Designing a nanobody against a DUF1987 domain-containing protein

The target is a DUF1987 domain-containing protein from a Bacteroidota bacterium, and the sequence here may be just one domain of it.

Target sequence: MNPLSIKGTEDMPEVIMDKENGIFKVSGNSFSDDPISTFKPIFDWVDEYIKAPNSETVLEIKMNYMNTASSKQITELLMRFKKAEAASNVLVKWHYDKMDDDMKFDGETLKAVVQMNFDLLEY

The site lies on helices, where charged target residues such as K72, E76 and D106 accompany hydrophobic ones such as M79, L110 and V113. The binder is a 117-residue nanobody that reaches them with its three loops, CDR1, CDR2 and CDR3.

Starting binder: QVQLVESGGGLVQSGDSLRLSCTASGRTDDILLMGWYRQAPGKRRELVADIFASGWTIYADSVKGRFTISRDNTKDTVYLQMNSLKPEDTAVYYCNALSIRGGISYWGKGTQVTVSS

In silico complex, binder last:
């Protein structure tokens, strides 16, 4: 299946989804006025991936900034990847800046909500 | 901070249809997903269906193909169309909303659905 690559901007996240190389990353900023449309191609890719996932799936999330609407889309993304747990060892790596208490709190909240293997990683 | 009001329950015969609705009010911008749970006497409350703002849906296996969840984002309202009802579907049906703020679930009071044979 073809990799998905979205170049990040100041208000749109960088996204790399590459089954063959085992890369699943979302990073940067998400301030989009229409985050549902922004995330739709990502969701479409994940929905195909989970039909025949790799034996291990490590999803890396490293957001500098995101609005509430984007947080909801990130959470939905995690829950779509969760569907791969029947056939894949899925791990979420949530990276947060030590100075960003809000991102740390968001990670703790999402860990409790999604109930996936979930590492909170300070940088 | 979120209030949920259900309607549409009732007594029907096996094979009939019902449509439930649930309207959210309050801090609805924080809602990640809305959905329906049900609880039959002596059983645990179980998921029936969830729907995200994107329109993505999750169904329990026992209702797939018979029940359809939908939402009207302009009214903060979700619907559960229940077709081909069976006596096993008899339960109190609860609306649920999961808030991204703190990961808190909000619950409606429930609406009784009774399916006679």
């Amino acid at each position: 299946m073809n990799p998905l690559s979205i170049k990040g901007t100041e208000d749109m996240p960088e996204v790399i989804m590459d089954k063959e190389n085992g890369i699943f990353k979302v990073s940067g900023n998400s301030f989009s006025d229409d985050p549902i449309s922004t995330f739709k191609p990502i969701f479409d890719w994940v929905d195909e991936y989970i039909k025949a996932p790799n034996s291990e799936t490590v999803l890396e999330i490293k957001m500098n900034y995101m609005n509430t609407a984007s947080s909801k889309q990130i959470t939905e993304l995690l829950m779509r990847f969760k569907k791969a747990e029947a056939a894949s060892n899925v791990l979420v790596k949530w990276h947060y800046d030590k100075m960003d208490d809000d991102m740390k709190f968001d990670g703790e909240t999402l860990k409790a909500v999604v109930q996936m293997n979930f590492d909170l990683l300070e940088y | 901070q979120v209030q949920l009001v259900e309607s549409g329950g009732g007594l029907v015969q096996s094979g009939d249809s019902l449509r439930l609705s649930c309207t959210a009010s309050g801090r609805t911008d924080d809602i990640l997903l809305m959905g329906w749970y049900r609880q039959a006497p002596g059983k645990r409350r179980e998921l029936v269906a969830d729907i995200f703002a994107s329109g993505w849906t999750i169904y329990a296996d026992s209702v797939k193909g018979r029940f359809t969840i939908s939402r009207d984002n302009t009214k903060d309202t979700v619907y559960l169309q229940m077709n081909s009802l069976k006596p096993e579907d008899t339960a109190v049906y609860y609306c649920n909303a999961l808030s991204i703020r703190g990961g808190i679930s909000y619950w409606g009071k429930g609406t009784q659905v009774t399916v006679s044979s």

Numbering is sequential along each chain and follows no antibody scheme. All structures and effects on binding here are computed rather than measured. Each round changes the running best, meaning the best binder so far.

Round 1. Q: The binder's W56, in CDR2, lies against the target's E76, M79, R80 and K83. Does W56G undermine what the starting design does well? A: Yes, predicted binding falls sharply, and the start remains the running best. The variant cannot be placed reliably on the target, probably because glycine leaves nothing to cover the surface under the broad indole ring.

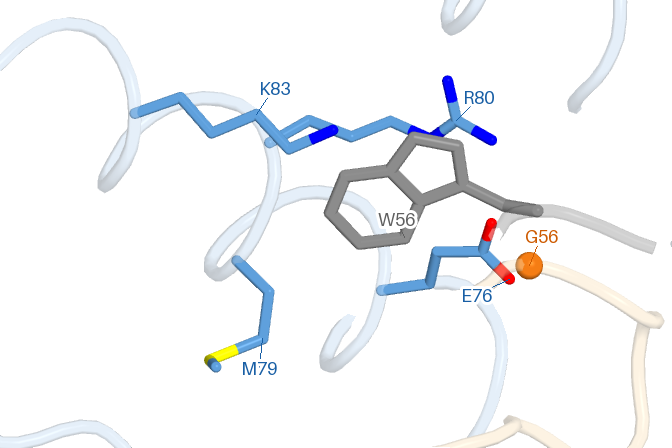
W56G, with the old side chain in gray, the new residue in orange, and target residues E76, M79, R80 and K83 in blue. Dashes in these pictures mark polar contacts in a single prediction; the text counts only contacts that most of the models share.

Round 2. Q: D30, in CDR1, only grazes the target's T68 and K72. Does D30Y make this a weaker binder? A: It is predicted to be stronger, in fact, and becomes the running best. Y30 rests against T68, suggesting that a ring offers this threonine more packing surface than a short carboxylate does.

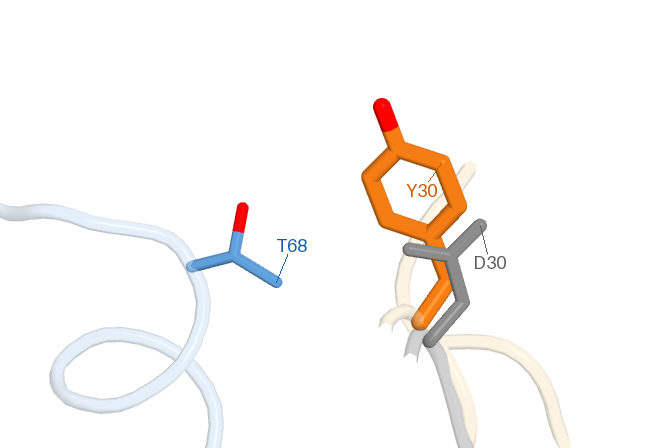
D30Y beside the target's T68.

Round 3. Q: The binder's L32 (CDR1) and I100 (CDR3) both meet the target's K72 and T75, with I100 also reaching L110. A53 (CDR2) and G102 (CDR3) brush the target's I36 and T109, respectively. Would L32M, A53L, I100F and G102Q together tighten or loosen the grip? A: They greatly loosen the modelled grip and are dropped. No dependable bound arrangement emerges. Added bulk may crowd the interface, but no single change can be blamed.

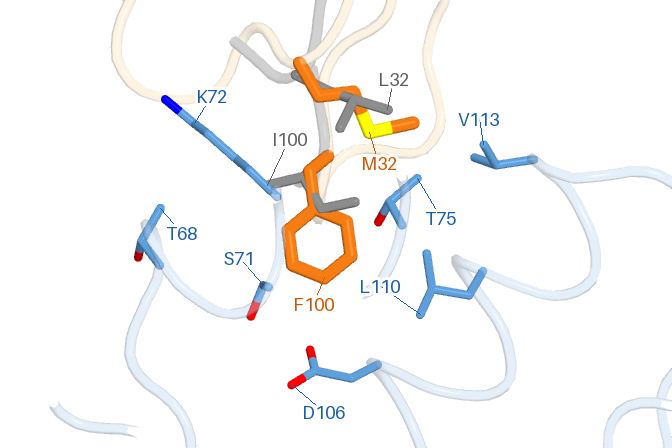
I100F and L32M among target residues including K72, T75 and L110.

Round 4. Q: I100 sits against the target's K72, T75 and L110. Does I100V undermine the running best? A: Yes, predicted binding is weaker, so isoleucine stays. V100 keeps K72 but loses T75 and L110. Valine is one carbon smaller, and that extra reach appears to matter.

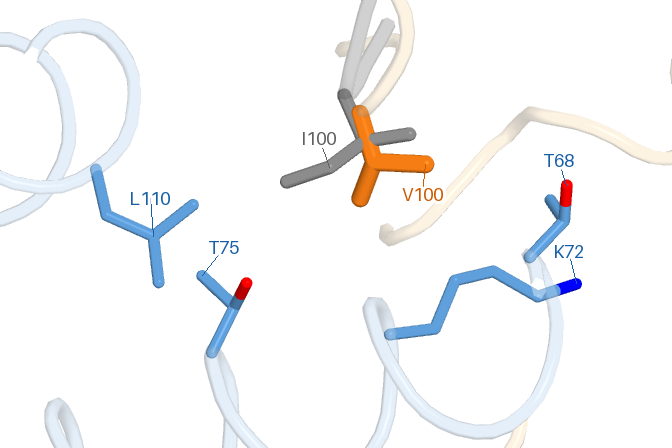
I100V with the target's T68, K72, T75 and L110.

Round 5. Q: G103, in CDR3, skims the target's T109 and V113. Can you tell whether G103A weakens the binder? A: It is predicted to be about equivalent, and the running best stands. A103 makes only glancing contact with T109, A112 and V113, so its methyl group probably buries little surface.

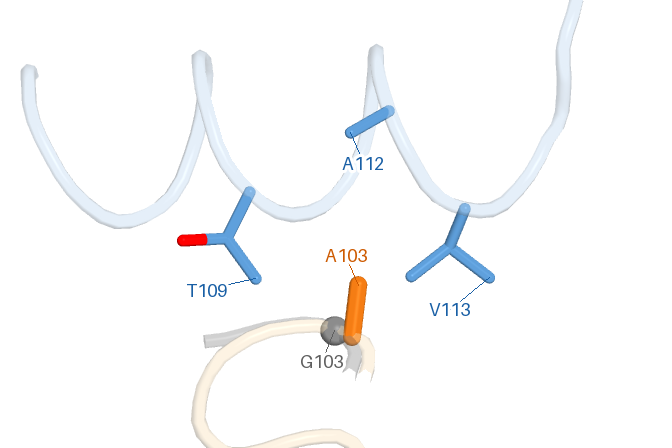
G103A near the target's T109, A112 and V113.

Round 6. Q: In CDR1, L32 leans on the target's K72 and T75, while L33 has no steady partner on the target. In CDR3, I104 has none either, and G103 skims the target's T109 and V113. Would L32V, L33A, G103A and I104V tighten or loosen the grip? A: They tighten the predicted grip, and all four enter the running best. V32 keeps K72 and T75, while A33 and A103 make no lasting contact. V104 now meets the target's A112 and V113, and the binder's L98 also reaches V113, although its I31 loses a backbone hydrogen bond to K72. Smaller side chains may let CDR3 settle onto this hydrophobic patch, but the credit belongs to the set.

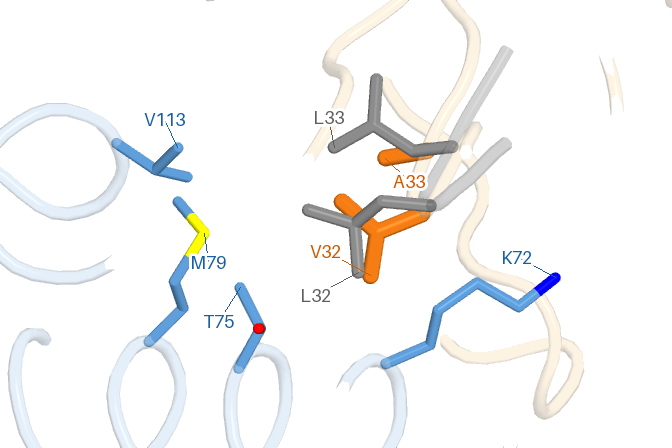
L32V and L33A with the target's K72, T75, M79 and V113.

Round 7. Q: R101, in CDR3, forms a salt bridge with the target's D106. Does R101L undermine what the running best does well? A: Yes, severely in the prediction, so arginine stays. The binder finds no convincing position. Leucine cannot pair with a carboxylate, and the lost charge pair is the likely cause.

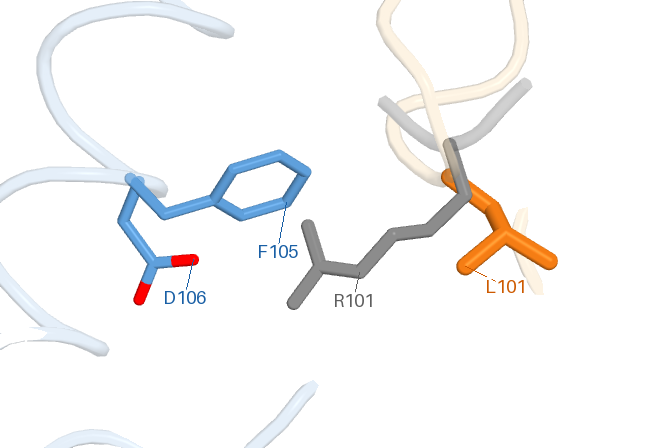
R101L laid onto the earlier design's pose, with the target's F105 and D106.

Round 8. Q: Y30 rests against the target's T68. Does Y30D make a weaker binder? A: Yes, it is predicted to be far weaker, and tyrosine stays. The placement becomes uncertain, which supports a packing role for the ring. The starting design manages with aspartate here, so the changes from round 6 may have increased the reliance on tyrosine.

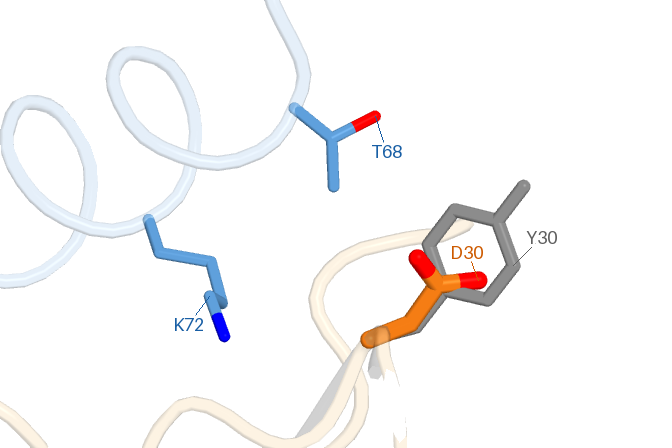
Y30D overlaid on the earlier design's pose, beside the target's T68 and K72.

Round 9. Q: V32 nestles against the target's K72 and T75. Would V32D tighten or loosen the grip? A: It loosens the computed grip greatly and is discarded. No trustworthy complex results. A nearby lysine does not guarantee a salt bridge: this position probably faces the nonpolar parts of K72 and T75, where burying a charge is costly.

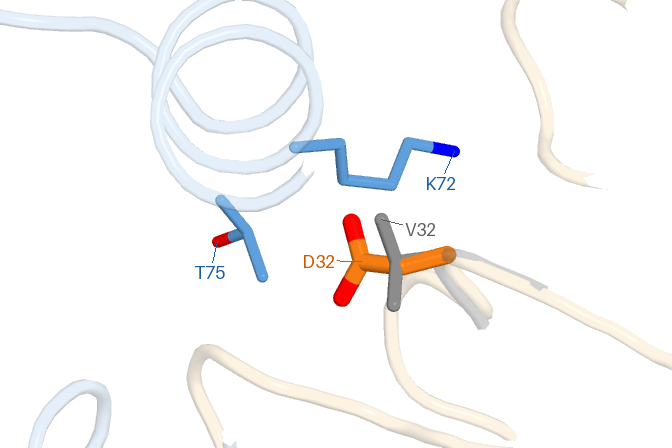
V32D laid onto the earlier design's pose, with the target's K72 and T75.

Round 10. Q: D29, in CDR1, makes a backbone hydrogen bond to the target's K72. Does D29R undermine the running best? A: No, it keeps pace in predicted binding, though it is not adopted. R29 retains that bond and adds packing and a hydrogen bond with the target's T68, while the binder's I100 loses its packing against K72. The gains and the loss may cancel.

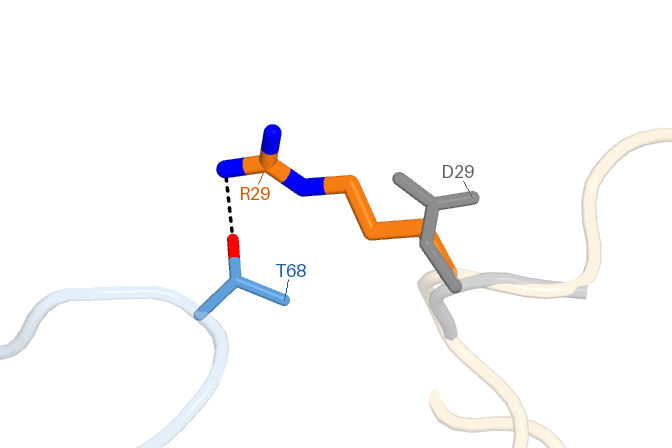
D29R beside the target's T68.

Round 11. Q: A53, in CDR2, lightly touches the target's I36, Q73 and E76. Might A53E make a weaker binder? A: It makes a stronger one, by the prediction, and joins the running best. E53 forms a salt bridge with the target's K72. From this position, glutamate can apparently reach the lysine's charged tip without sacrificing existing packing.

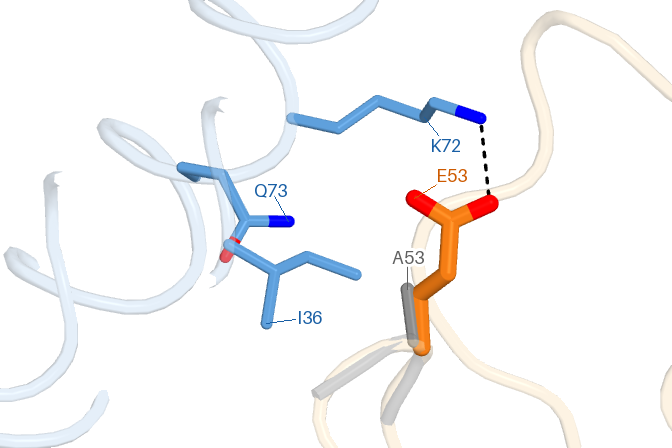
A53E with the target's I36, K72 and Q73.

Round 12. Q: I31, in CDR1, now only brushes the target's K72. Would I31Y tighten or loosen the grip? A: It is expected to loosen it sharply, so isoleucine stays. The variant has no reliable placement. So faint an original contact does not explain this, though I31 may help shape the loop.

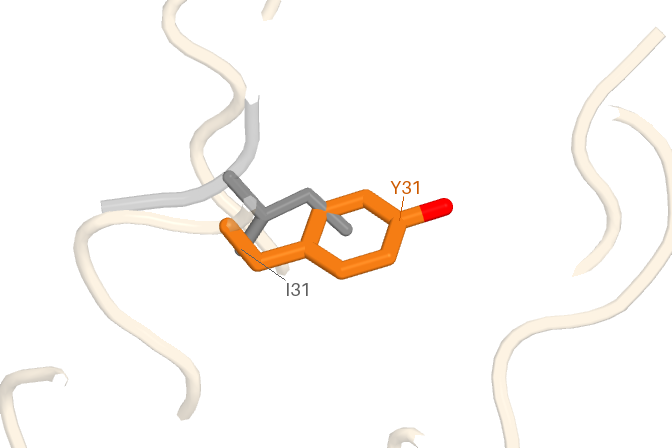
I31Y laid onto the earlier design's pose, with no target residue close enough to draw.

Round 13. Q: Y30 still lies against the target's T68. Does Y30L undermine the running best? A: Yes, predicted binding drops steeply, and tyrosine is kept. L30 merely grazes T68 and K72, and the binder's V104 loses its hold on the target's A112. Since aspartate also does worse here, the ring's size and shape seem to matter beyond simple hydrophobicity.

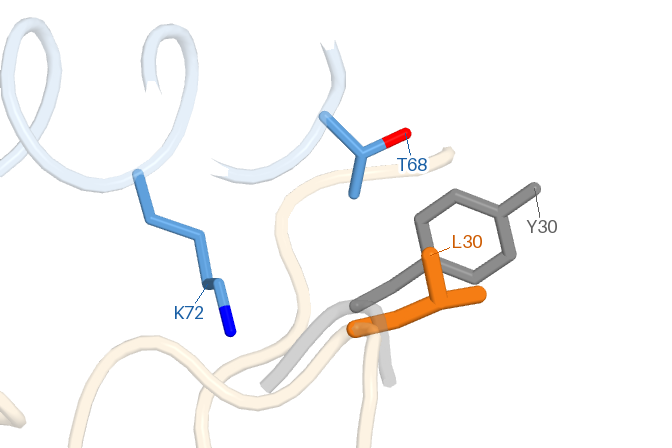
Y30L near the target's T68 and K72.

Round 14. Q: D29 bonds through its backbone to the target's K72, which I31 brushes. Y30 meets the target's T68, and F52, in CDR2, covers the target's E76 and M79. Do D29L, Y30H, I31Y and F52Y make a weaker binder? A: Yes, a far weaker one in the prediction, and none is kept. No clear binding position emerges. I31Y is damaging alone and could account for this, so the other three cannot be judged.

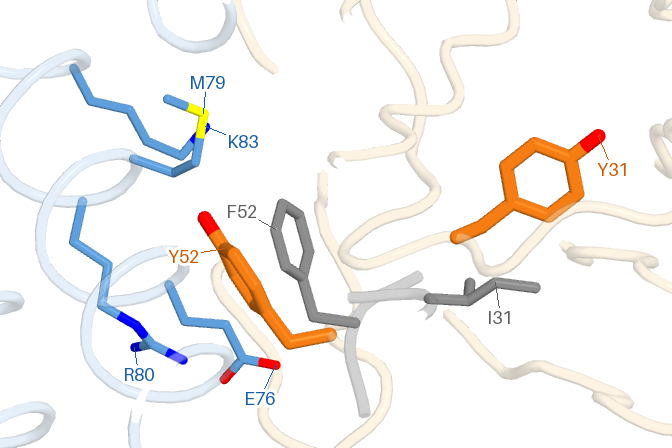
F52Y and I31Y with the target's E76, M79, R80 and K83.

Round 15. Q: Y30 meets the target's T68, and V32 meets its K72 and T75. In CDR3, L98 presses on the target's V113, which S99 skims. Would Y30R, V32P, L98Y and S99F tighten or loosen the grip? A: They loosen the modelled grip drastically, and the running best stands. The complex is left uncertain. Losing the ring at 30, constraining CDR1 with proline or crowding CDR3 could each contribute.

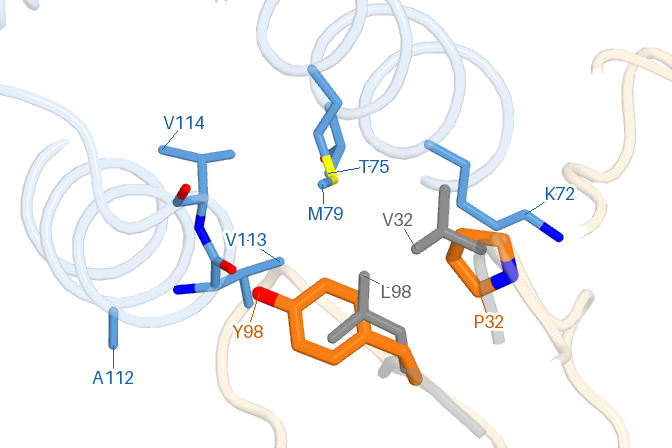
L98Y and V32P overlaid on the earlier design's pose, with target residues including K72, T75, M79 and V113.

Round 16. Q: V32 sits against the target's K72 and T75. Does V32E undermine the running best? A: Yes, predicted binding is much weaker, and valine stays. The binder again lacks a credible placement. Glutamate's extra length does not rescue an acid here, suggesting that the trouble is charge in a spot suited to nonpolar packing.

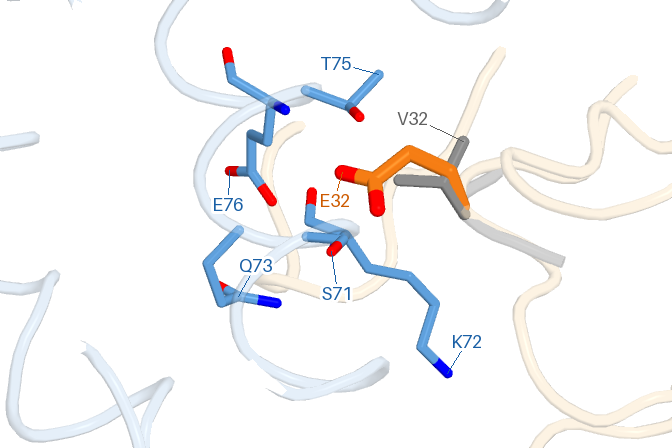
V32E laid onto the earlier design's pose, with the target's S71, K72, Q73, T75 and E76.

Round 17. Q: D29 holds its backbone hydrogen bond to the target's K72. Would you say D29E weakens the binder? A: It is computed to be about equivalent, so aspartate remains. E29 keeps the bond, and the binder's L98 gains contact with the target's M79 to no clear benefit. A bond made through the backbone plausibly explains why aspartate, glutamate and arginine all serve.

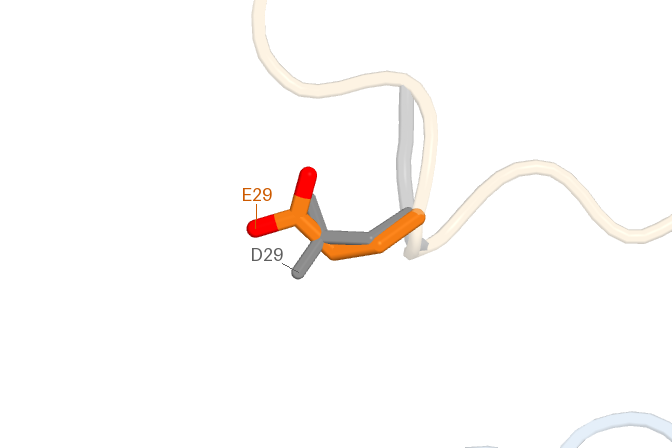
D29E, with no target residue near enough to draw.

Round 18. Q: I100 now fits against the target's S71, K72, T75 and L110. Would I100H tighten or loosen the grip? A: It greatly loosens the predicted grip, and isoleucine stays. H100 keeps S71 and K72 but loses T75 and L110, the same partners valine loses. A flat, polar ring probably fits this spot poorly.

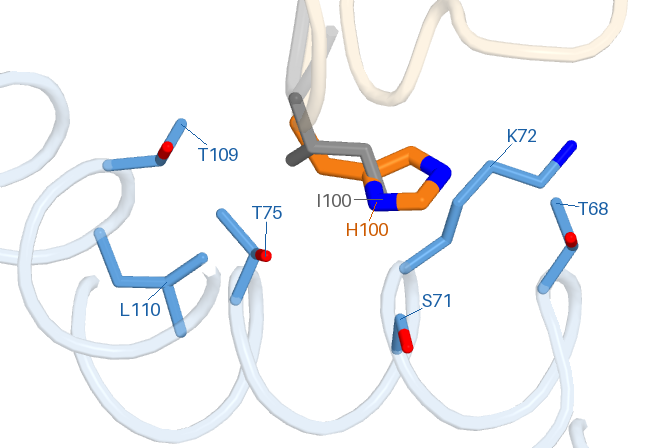
I100H among target residues including S71, K72, T75 and L110.

The overall best is the design from round 11, carrying D30Y, L32V, L33A, A53E, G103A and I104V. It is predicted to bind far better than the start, and its interface is modelled with confidence.

Final binder: QVQLVESGGGLVQSGDSLRLSCTASGRTDYIVAMGWYRQAPGKRRELVADIFESGWTIYADSVKGRFTISRDNTKDTVYLQMNSLKPEDTAVYYCNALSIRGAVSYWGKGTQVTVSS

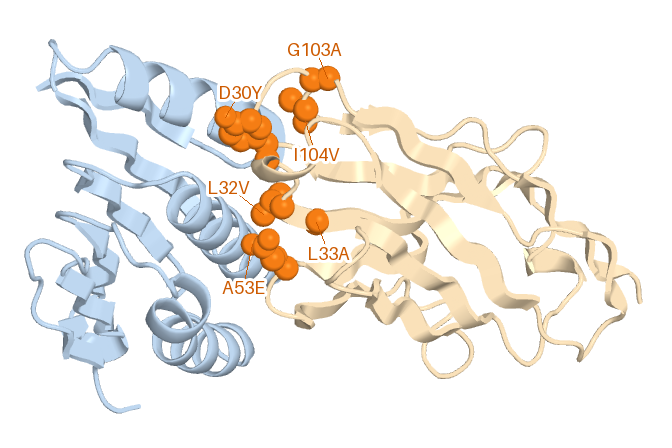
The whole final complex, with the target in pale blue, the binder in pale orange, and side chains that differ from the start as orange spheres.

What does this target want from a binder? The predictions favor large aromatic side chains at two binder positions: W56 across the target's E76, M79, R80 and K83, and Y30 against its T68. They favor aliphatic side chains around the target's K72 and T75, with valine or leucine at binder position 32 and isoleucine at 100, which also reaches the target's L110. Charges are favored where they can pair, as the binder's E53 does with K72 and its R101 with D106.

The binder's F52 and S54 add contacts around the target's E76, and its L98 and V104 cover the target's V113, though none of these four is tested alone. Binder position 29 tolerates either charge, and 103 accepts glycine or alanine. The predictions argue against acids at 32, tyrosine at 31, valine or histidine at 100, removing the charge at 101, and giving up the rings at 30 or 56.